Student: How can a nanobody grip a patch where greasy side chains lie among a histidine, threonines and lysines?

Tutor: It has to cover the nonpolar surface while leaving the polar groups with partners or access to water. That is the problem at this site on a cAMP-binding protein from Rhodobacterales. Every structure and binding effect we discuss is computed, and none is measured.

Student: The target sequence is: MLITFSAGDFVYKAQDKPDGAFLIHTGVVEVLSNTGFLLGTLNKGEIFGEIGELLSERRSVSARAKTNCTLMHIEAITLEKKLDECDAALKGILRSLALRLQSADRNYEELWNELQIYKSIKPND

The starting nanobody is: QVQLVESGGGLVQAGGSLRLSCAASGRTFSIFFYGWFRQAPGKEREIVGAIHDRFGFPYYADSVRGRVTISRDYAQNTVYLQMNSLKPEDTAVYYCAAEGYSNDGPLTTPAGYDYWGQGTQVTVSS

Here is the predicted structure of the unmutated complex.
């Protein structure tokens, strides 16, 4: 299904129950941590929201439209079918990469927070 | 420079099935989506469905959902439209279309597509 979002709208929030994934047809989407830290942006042609389906977990991040967006909603059953057709070793690799991405996102936010503390103790001129 | 050639149209009885093919050639590496459209006499060209080239995720119009399947054969560079449980109202000229990455038009309208085939007639008799 095609769904439109206005700039500023959340496609989903962290801890939401996953309901498939999304492919960006037009627009830009922001990926945010649980605390609202900007982890990155996604552009035309990218898929997001697949991690919860891969790991059978609630959304680990929030997704927010930065611009007006048209997204293709990929239903959970469609994603499950493609994953069930996937070789077991390949599926295991995909799960490992998803876990590493979650860890990298967490580390990125942690380093940002540490930098802010450093700046507050020893401000730049 | 993308060329699209449809085939597989014809006469079929109501309740029957038909598979249309769209052979793509040229600079197809820049294609974002392939689409199937149809135009019945006296009506505007309307979307039947679309498929993302690289990932193969399909979109289907509500009017045909559950009765059609779009698939992609990368080896033959071909897009298929499988139509089942055909009805007389499915009678139309069916067009294959392709959307380039630089086209920001809507996926569901002809304006969103840069390349078009010449069409193939599907006629469903009662």
């Amino acid at each position: 299904m095609l769904i439109t979002f206005s700039a500023g709208d959340f496609v989903y929030k962290a801890q939401d129950k996953p309901d498939g994934a999304f492919l960006i047809h037009t627009g830009v989407v922001e990926v945010l941590s649980n605390t609202g830290f900007l982890l990155g942006t996604l552009n035309k042609g990218e898929i997001f929201g697949e991690i919860g389906e891969l790991l059978s977990e609630r959304r680990s991040v929030s997704a927010r439209a930065k611009t007006n967006c048209t997204l293709m909603h990929i239903e959970a059953i469609t994603l499950e079918k493609k994953l069930d057709e996937c070789d077991a070793a390949l599926k295991g690799i995909l799960r490992s990469l998803a876990l590493r991405l979650q860890s990298a996102d967490r580390n990125y936010e942690e380093l940002w927070n540490e930098l802010q503390i450093y700046k507050s103790i020893k401000p730049n001129d | 420079q993308v060329q699209l050639v449809e085939s597989g149209g014809g006469l079929v009885q109501a309740g029957g099935s038909l598979r249309l093919s769209c052979a793509a050639s040229g600079r197809t590496f820049s294609i974002f989506f392939y689409g199937w459209f149809r135009q019945a006499p006296g009506k505007e060209r309307e979307i039947v469905g679309a498929i993302h080239d690289r990932f193969g995720f399909p979109y289907y119009a509500d009017s045909v959902r559950g009765r059609v399947t779009i698939s992609r054969d990368y080896a033959q560079n071909t897009v298929y439209l499988q139509m089942n449980s055909l009805k007389p109202e499915d009678t139309a000229v069916y067009y294959c279309a392709a959307e380039g990455y630089s086209n920001d038009g809507p996926l569901t309208t002809p304006a969103g597509y840069d390349y078009w085939g010449q069409g193939t007639q599907v006629t469903v008799s009662s």

Numbering runs sequentially along each chain, without an antibody scheme. Each variant is compared with the template, the best design so far. What does D104->K do? In the binder's CDR3, D104 forms a salt bridge with target K44.

Tutor: Predicted affinity falls. The new lysine only grazes target T26, and binder E99 pairs with K44 instead. Putting a positive charge near the target's lysine is probably unfavorable, even with that substitute bridge. The template keeps D104.

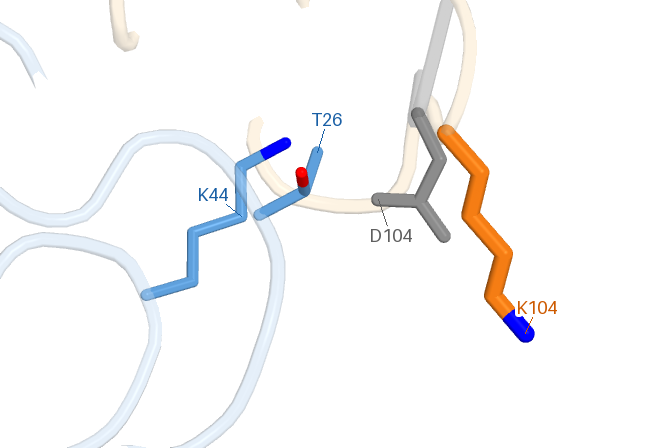
D104->K near target T26 and K44, with the old side chain in gray, the new one in orange and target residues in blue. These views use one predicted model apiece and draw its polar contacts as dashes; the text goes by what most predictions agree on, which may be fewer bonds.

Student: What about F57->I in CDR2? The phenylalanine lies against target I47, I74, T78, L79 and K82.

Tutor: Predicted affinity is about the same, so F57 stays. Isoleucine contacts target M72 and I74. Meanwhile, binder F55 meets target K82 and hydrogen-bonds to it through the backbone, and binder E99 gains a salt bridge to target K44. These adjustments may offset the loss of the ring.

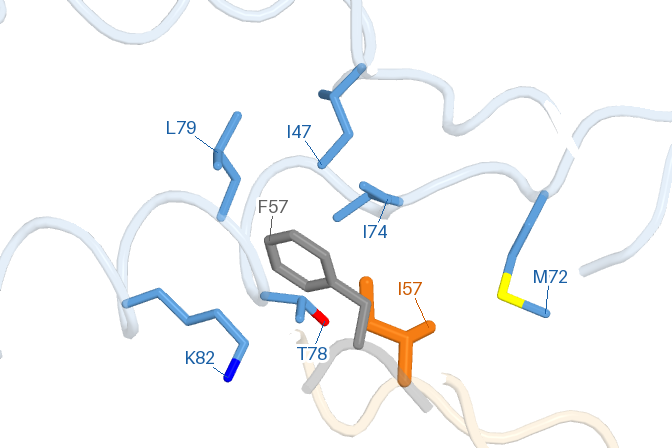
F57->I with target I47, M72, I74, T78, L79 and K82.

Student: In CDR1, F32 rests on target L23, H25, K44 and G45. How does F32->L fare?

Tutor: It is predicted to leave binding essentially unchanged. Leucine retains only K44, binder F57 loses touch with target I47, and the E99 bridge to K44 appears again. The ring seems dispensable despite its broad reach, but the change offers no gain and is not kept.

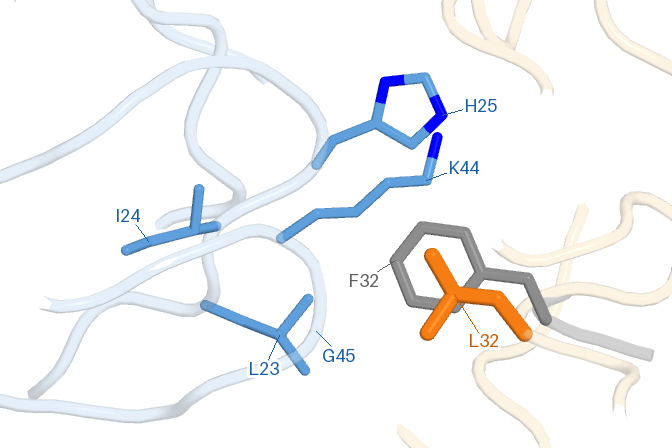
F32->L with target L23, I24, H25, K44 and G45.

Student: Its neighbor F33 sits against target L23, H25 and M72. What happens with F33->Y?

Tutor: Predicted affinity falls sharply. The variant has no reliable docked arrangement, so its contacts are unknown. Tyrosine adds only a hydroxyl, which suggests that the spot is too snug for it or would bury it without a hydrogen-bond partner.

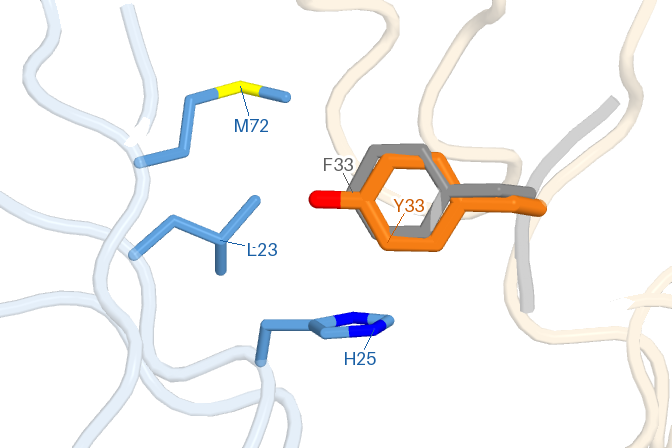
F33->Y with target L23, H25 and M72.

Student: And F33->S, putting a small side chain against those same target residues?

Tutor: That is predicted to destabilize the complex greatly, again with no dependable placement. Serine gives up the ring's nonpolar surface. Taken with tyrosine, it suggests that this spot needs filling with a well-fitted, fully nonpolar group. F33 stays.

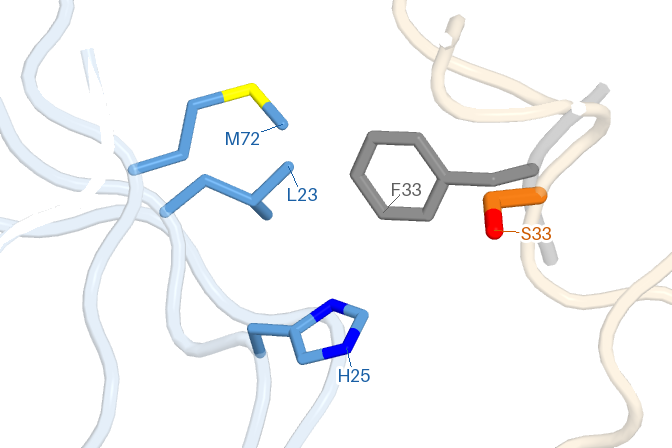
F33->S with target L23, H25 and M72.

Student: G105 in CDR3 just brushes target H25. What does G105->L do?

Tutor: Predicted affinity hardly moves. Leucine also makes only glancing contact with H25, so its extra bulk probably finds little to cover. The template keeps glycine.

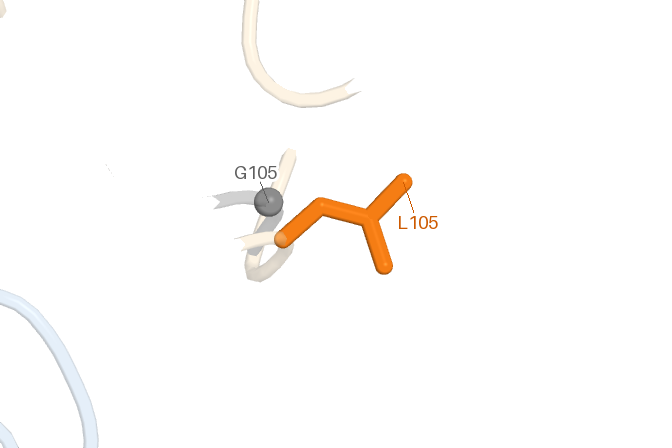
G105->L, with no target residue close enough to be drawn.

Student: Beside CDR2, Y59 leans on target L2. How about Y59->V?

Tutor: Binding is predicted to hold steady. Valine touches target M1 and M72 in place of L2, apparently trading one modest nonpolar contact for another. The change is not carried forward.

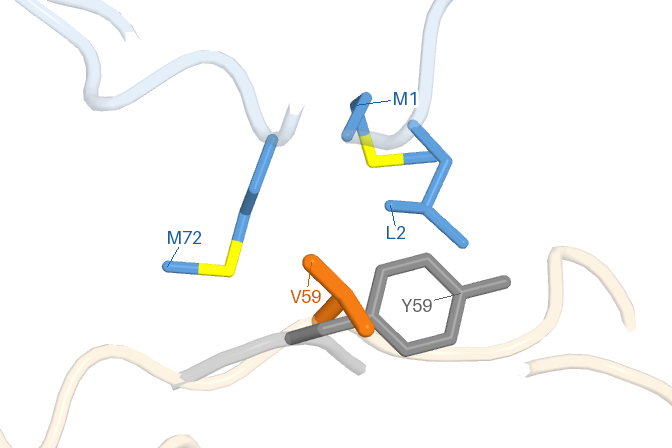
Y59->V with target M1, L2 and M72.

Student: Back at F57, which spans target I47, I74, T78, L79 and K82, what comes of F57->L?

Tutor: Predicted affinity is much as before. Leucine settles on target L23, M72 and I74, while binder F55 picks up I74 and K82, including a backbone hydrogen bond to K82. Target K44 loses its backbone hydrogen bond with binder Y101 and its salt bridge with D104. As with isoleucine, gains and losses seem to balance, and F57 remains.

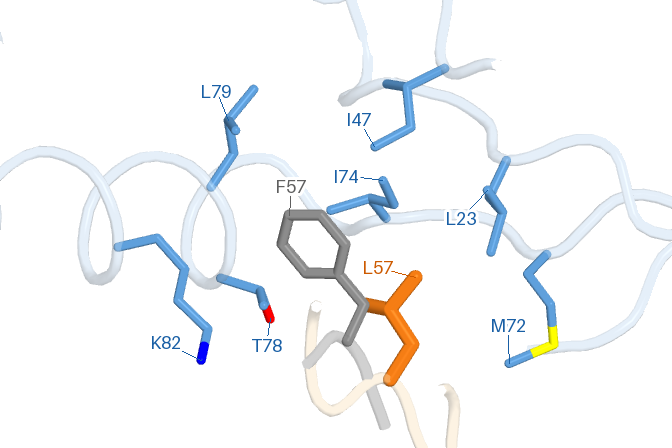
F57->L with target L23, I47, M72, I74, T78, L79 and K82.

Student: L107 in CDR3 nestles against target L2 and H25. What is the effect of L107->D?

Tutor: It is predicted to diminish binding severely, and no trustworthy complex emerges. Aspartate probably loses the leucine's nonpolar fit while forcing a charge out of water next to target L2.

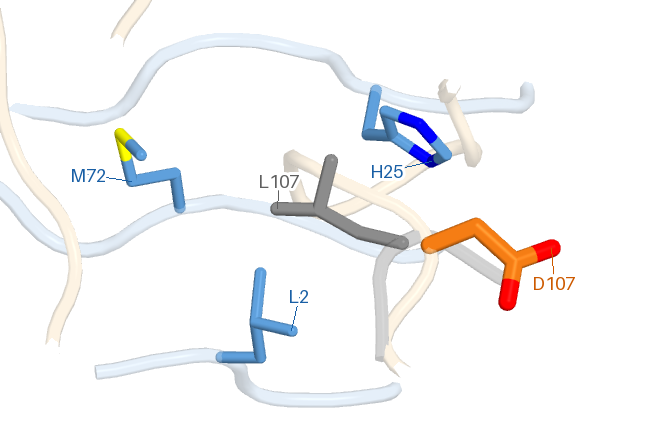
L107->D laid onto the template's pose, with target L2, H25 and M72.

Student: What if the residue facing L2 and H25 stays nonpolar, with L107->P?

Tutor: Predicted affinity is far lower here too, and the binder's position is uncertain. Proline has less reach and constrains the backbone, so it may miss the surface or distort the loop. Both variants suggest that leucine's shape matters along with its greasiness, and L107 stays.

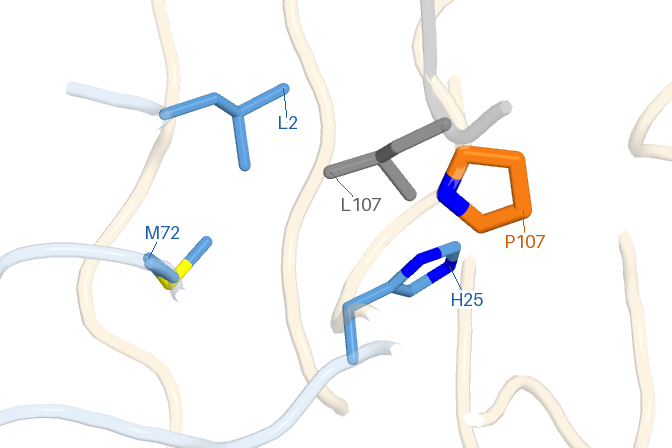
L107->P laid onto the template's pose, with target L2, H25 and M72.

Student: How does Y59->L compare with the tyrosine resting on target L2?

Tutor: There is no real shift in predicted affinity. Leucine keeps the L2 contact. Elsewhere, binder F57 reaches target M72, Y101 hydrogen-bonds to the backbone of target K44, and D104 touches target T26, all without net benefit. A moderate nonpolar side chain seems enough at 59, and the template keeps tyrosine.

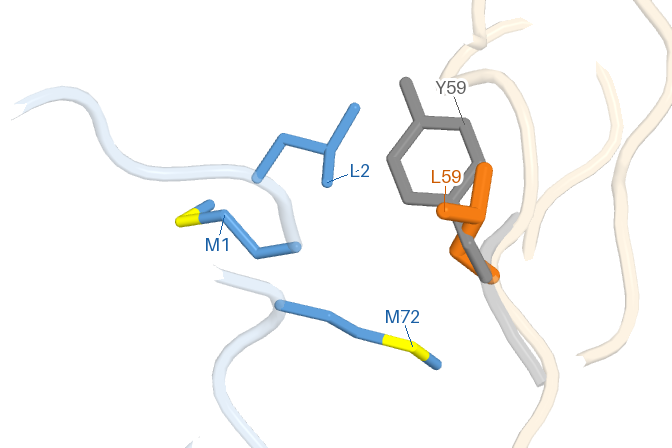
Y59->L with target M1, L2 and M72.

Student: P106 in CDR3 only skims target H25. What about P106->N?

Tutor: It is predicted to be roughly neutral. Asparagine has no lasting contact with the target, though binder D104 gains one with target T26. The proline probably contributes little directly, and with nothing gained it stays.

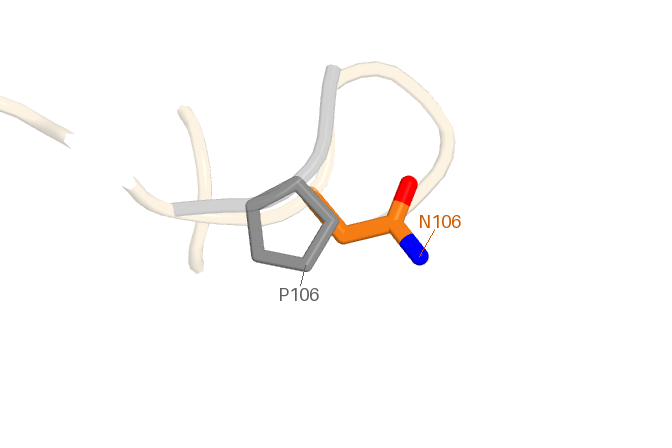
P106->N, with no target residue close enough to be drawn.

Student: E99 in CDR3 presses against target H25 and hydrogen-bonds to it. What does E99->Q do?

Tutor: Predicted affinity rises, and this variant becomes the template. Glutamine keeps the hydrogen bond to H25, though the close packing drops away. A likely explanation is that a neutral amide can make that bond at a lower cost of shedding water than a charged carboxylate.

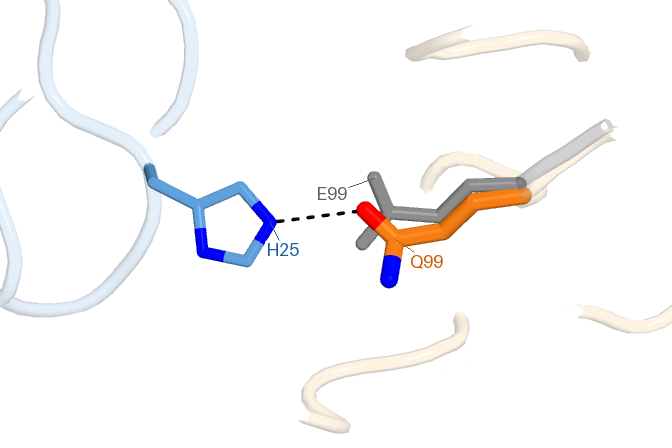
E99->Q with target H25.

Student: With Q99 in place, what happens with G105->K, where the glycine lightly touches target H25?

Tutor: Predicted affinity falls steeply, with no credible binding arrangement. The glycine's faint contact doesn't explain this. Since leucine is tolerated on the earlier template, lysine's charge or extra length is a likelier cause than the loss of glycine itself. G105 stays.

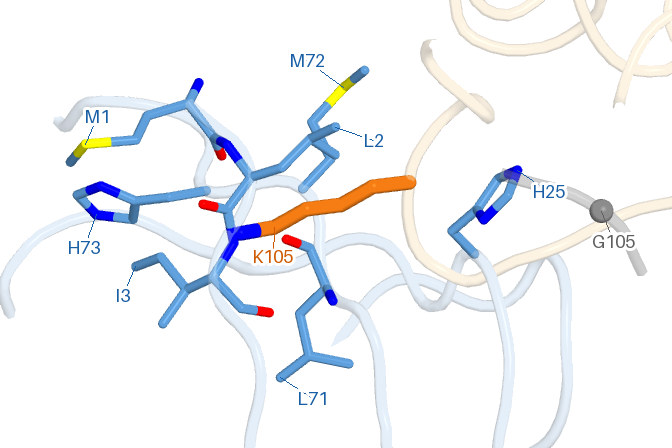
G105->K laid onto the template's pose, with target M1, L2, I3, H25, L71, M72 and H73.

Student: In this template, Y59 contacts both M1 and L2 of the target. How does Y59->W fare?

Tutor: It is predicted to destabilize the complex strongly, and the partners find no convincing fit. Valine, leucine and tyrosine are all accommodated here, so the wider double ring probably exceeds the available room. Y59 is retained.

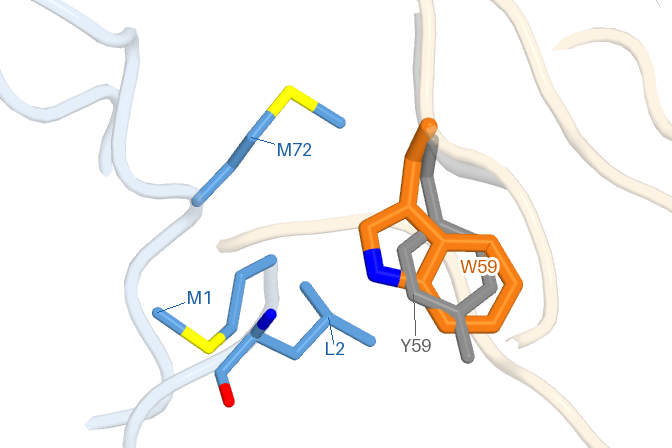
Y59->W laid onto the template's pose, with target M1, L2 and M72.

Student: H52 in CDR2 lies against target L23. What about H52->D?

Tutor: This change is predicted to boost binding, and it joins Q99 in the template. Aspartate still touches L23 and gains no new partner on the target, so the contacts don't explain the improvement. A smaller side chain might ease crowding or help shape CDR2, but that is conjecture.

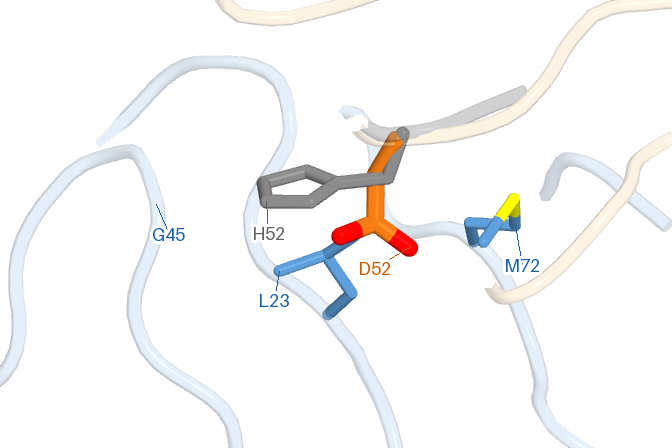
H52->D with target L23, G45 and M72.

Student: Which design comes out best overall?

Tutor: The one carrying E99->Q and H52->D. Its predicted affinity is much higher than that of the starting nanobody, although the modelled interface is only moderately certain.

Its sequence is: QVQLVESGGGLVQAGGSLRLSCAASGRTFSIFFYGWFRQAPGKEREIVGAIDDRFGFPYYADSVRGRVTISRDYAQNTVYLQMNSLKPEDTAVYYCAAQGYSNDGPLTTPAGYDYWGQGTQVTVSS

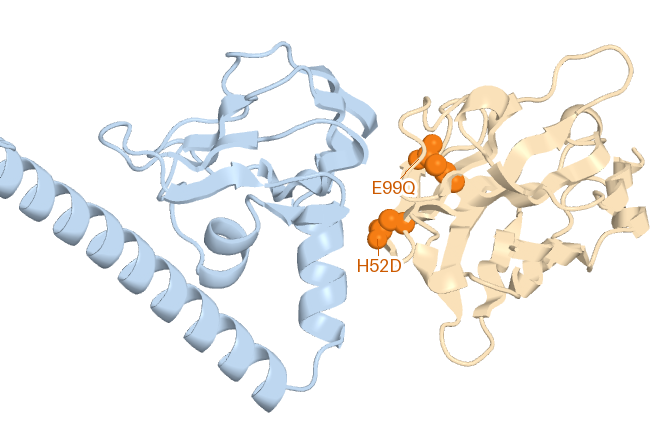
The whole final complex, with the target in pale blue, the binder in pale orange and the side chains that differ from the start as orange spheres.

Student: So what does this target want from a binder?

Tutor: The predictions favor a closely fitted nonpolar center, with binder F33 on target L23, H25 and M72, and binder L107 on target L2 and H25. Alongside it, they favor neutral glutamine at 99 to hydrogen-bond with H25, and aspartate over histidine at 52. Target K44 is held by a salt bridge from binder D104 and backbone hydrogen bonds with Y101 and N103.

Binder F55 and F57 extend the nonpolar cover around target I47, though F55 itself is never varied. Positions 32, 57 and 59 accept smaller nonpolar side chains with little predicted effect, and 106 accepts asparagine. The predictions argue against tyrosine or serine at 33, aspartate or proline at 107, tryptophan at 59, and lysine at either 104 or 105.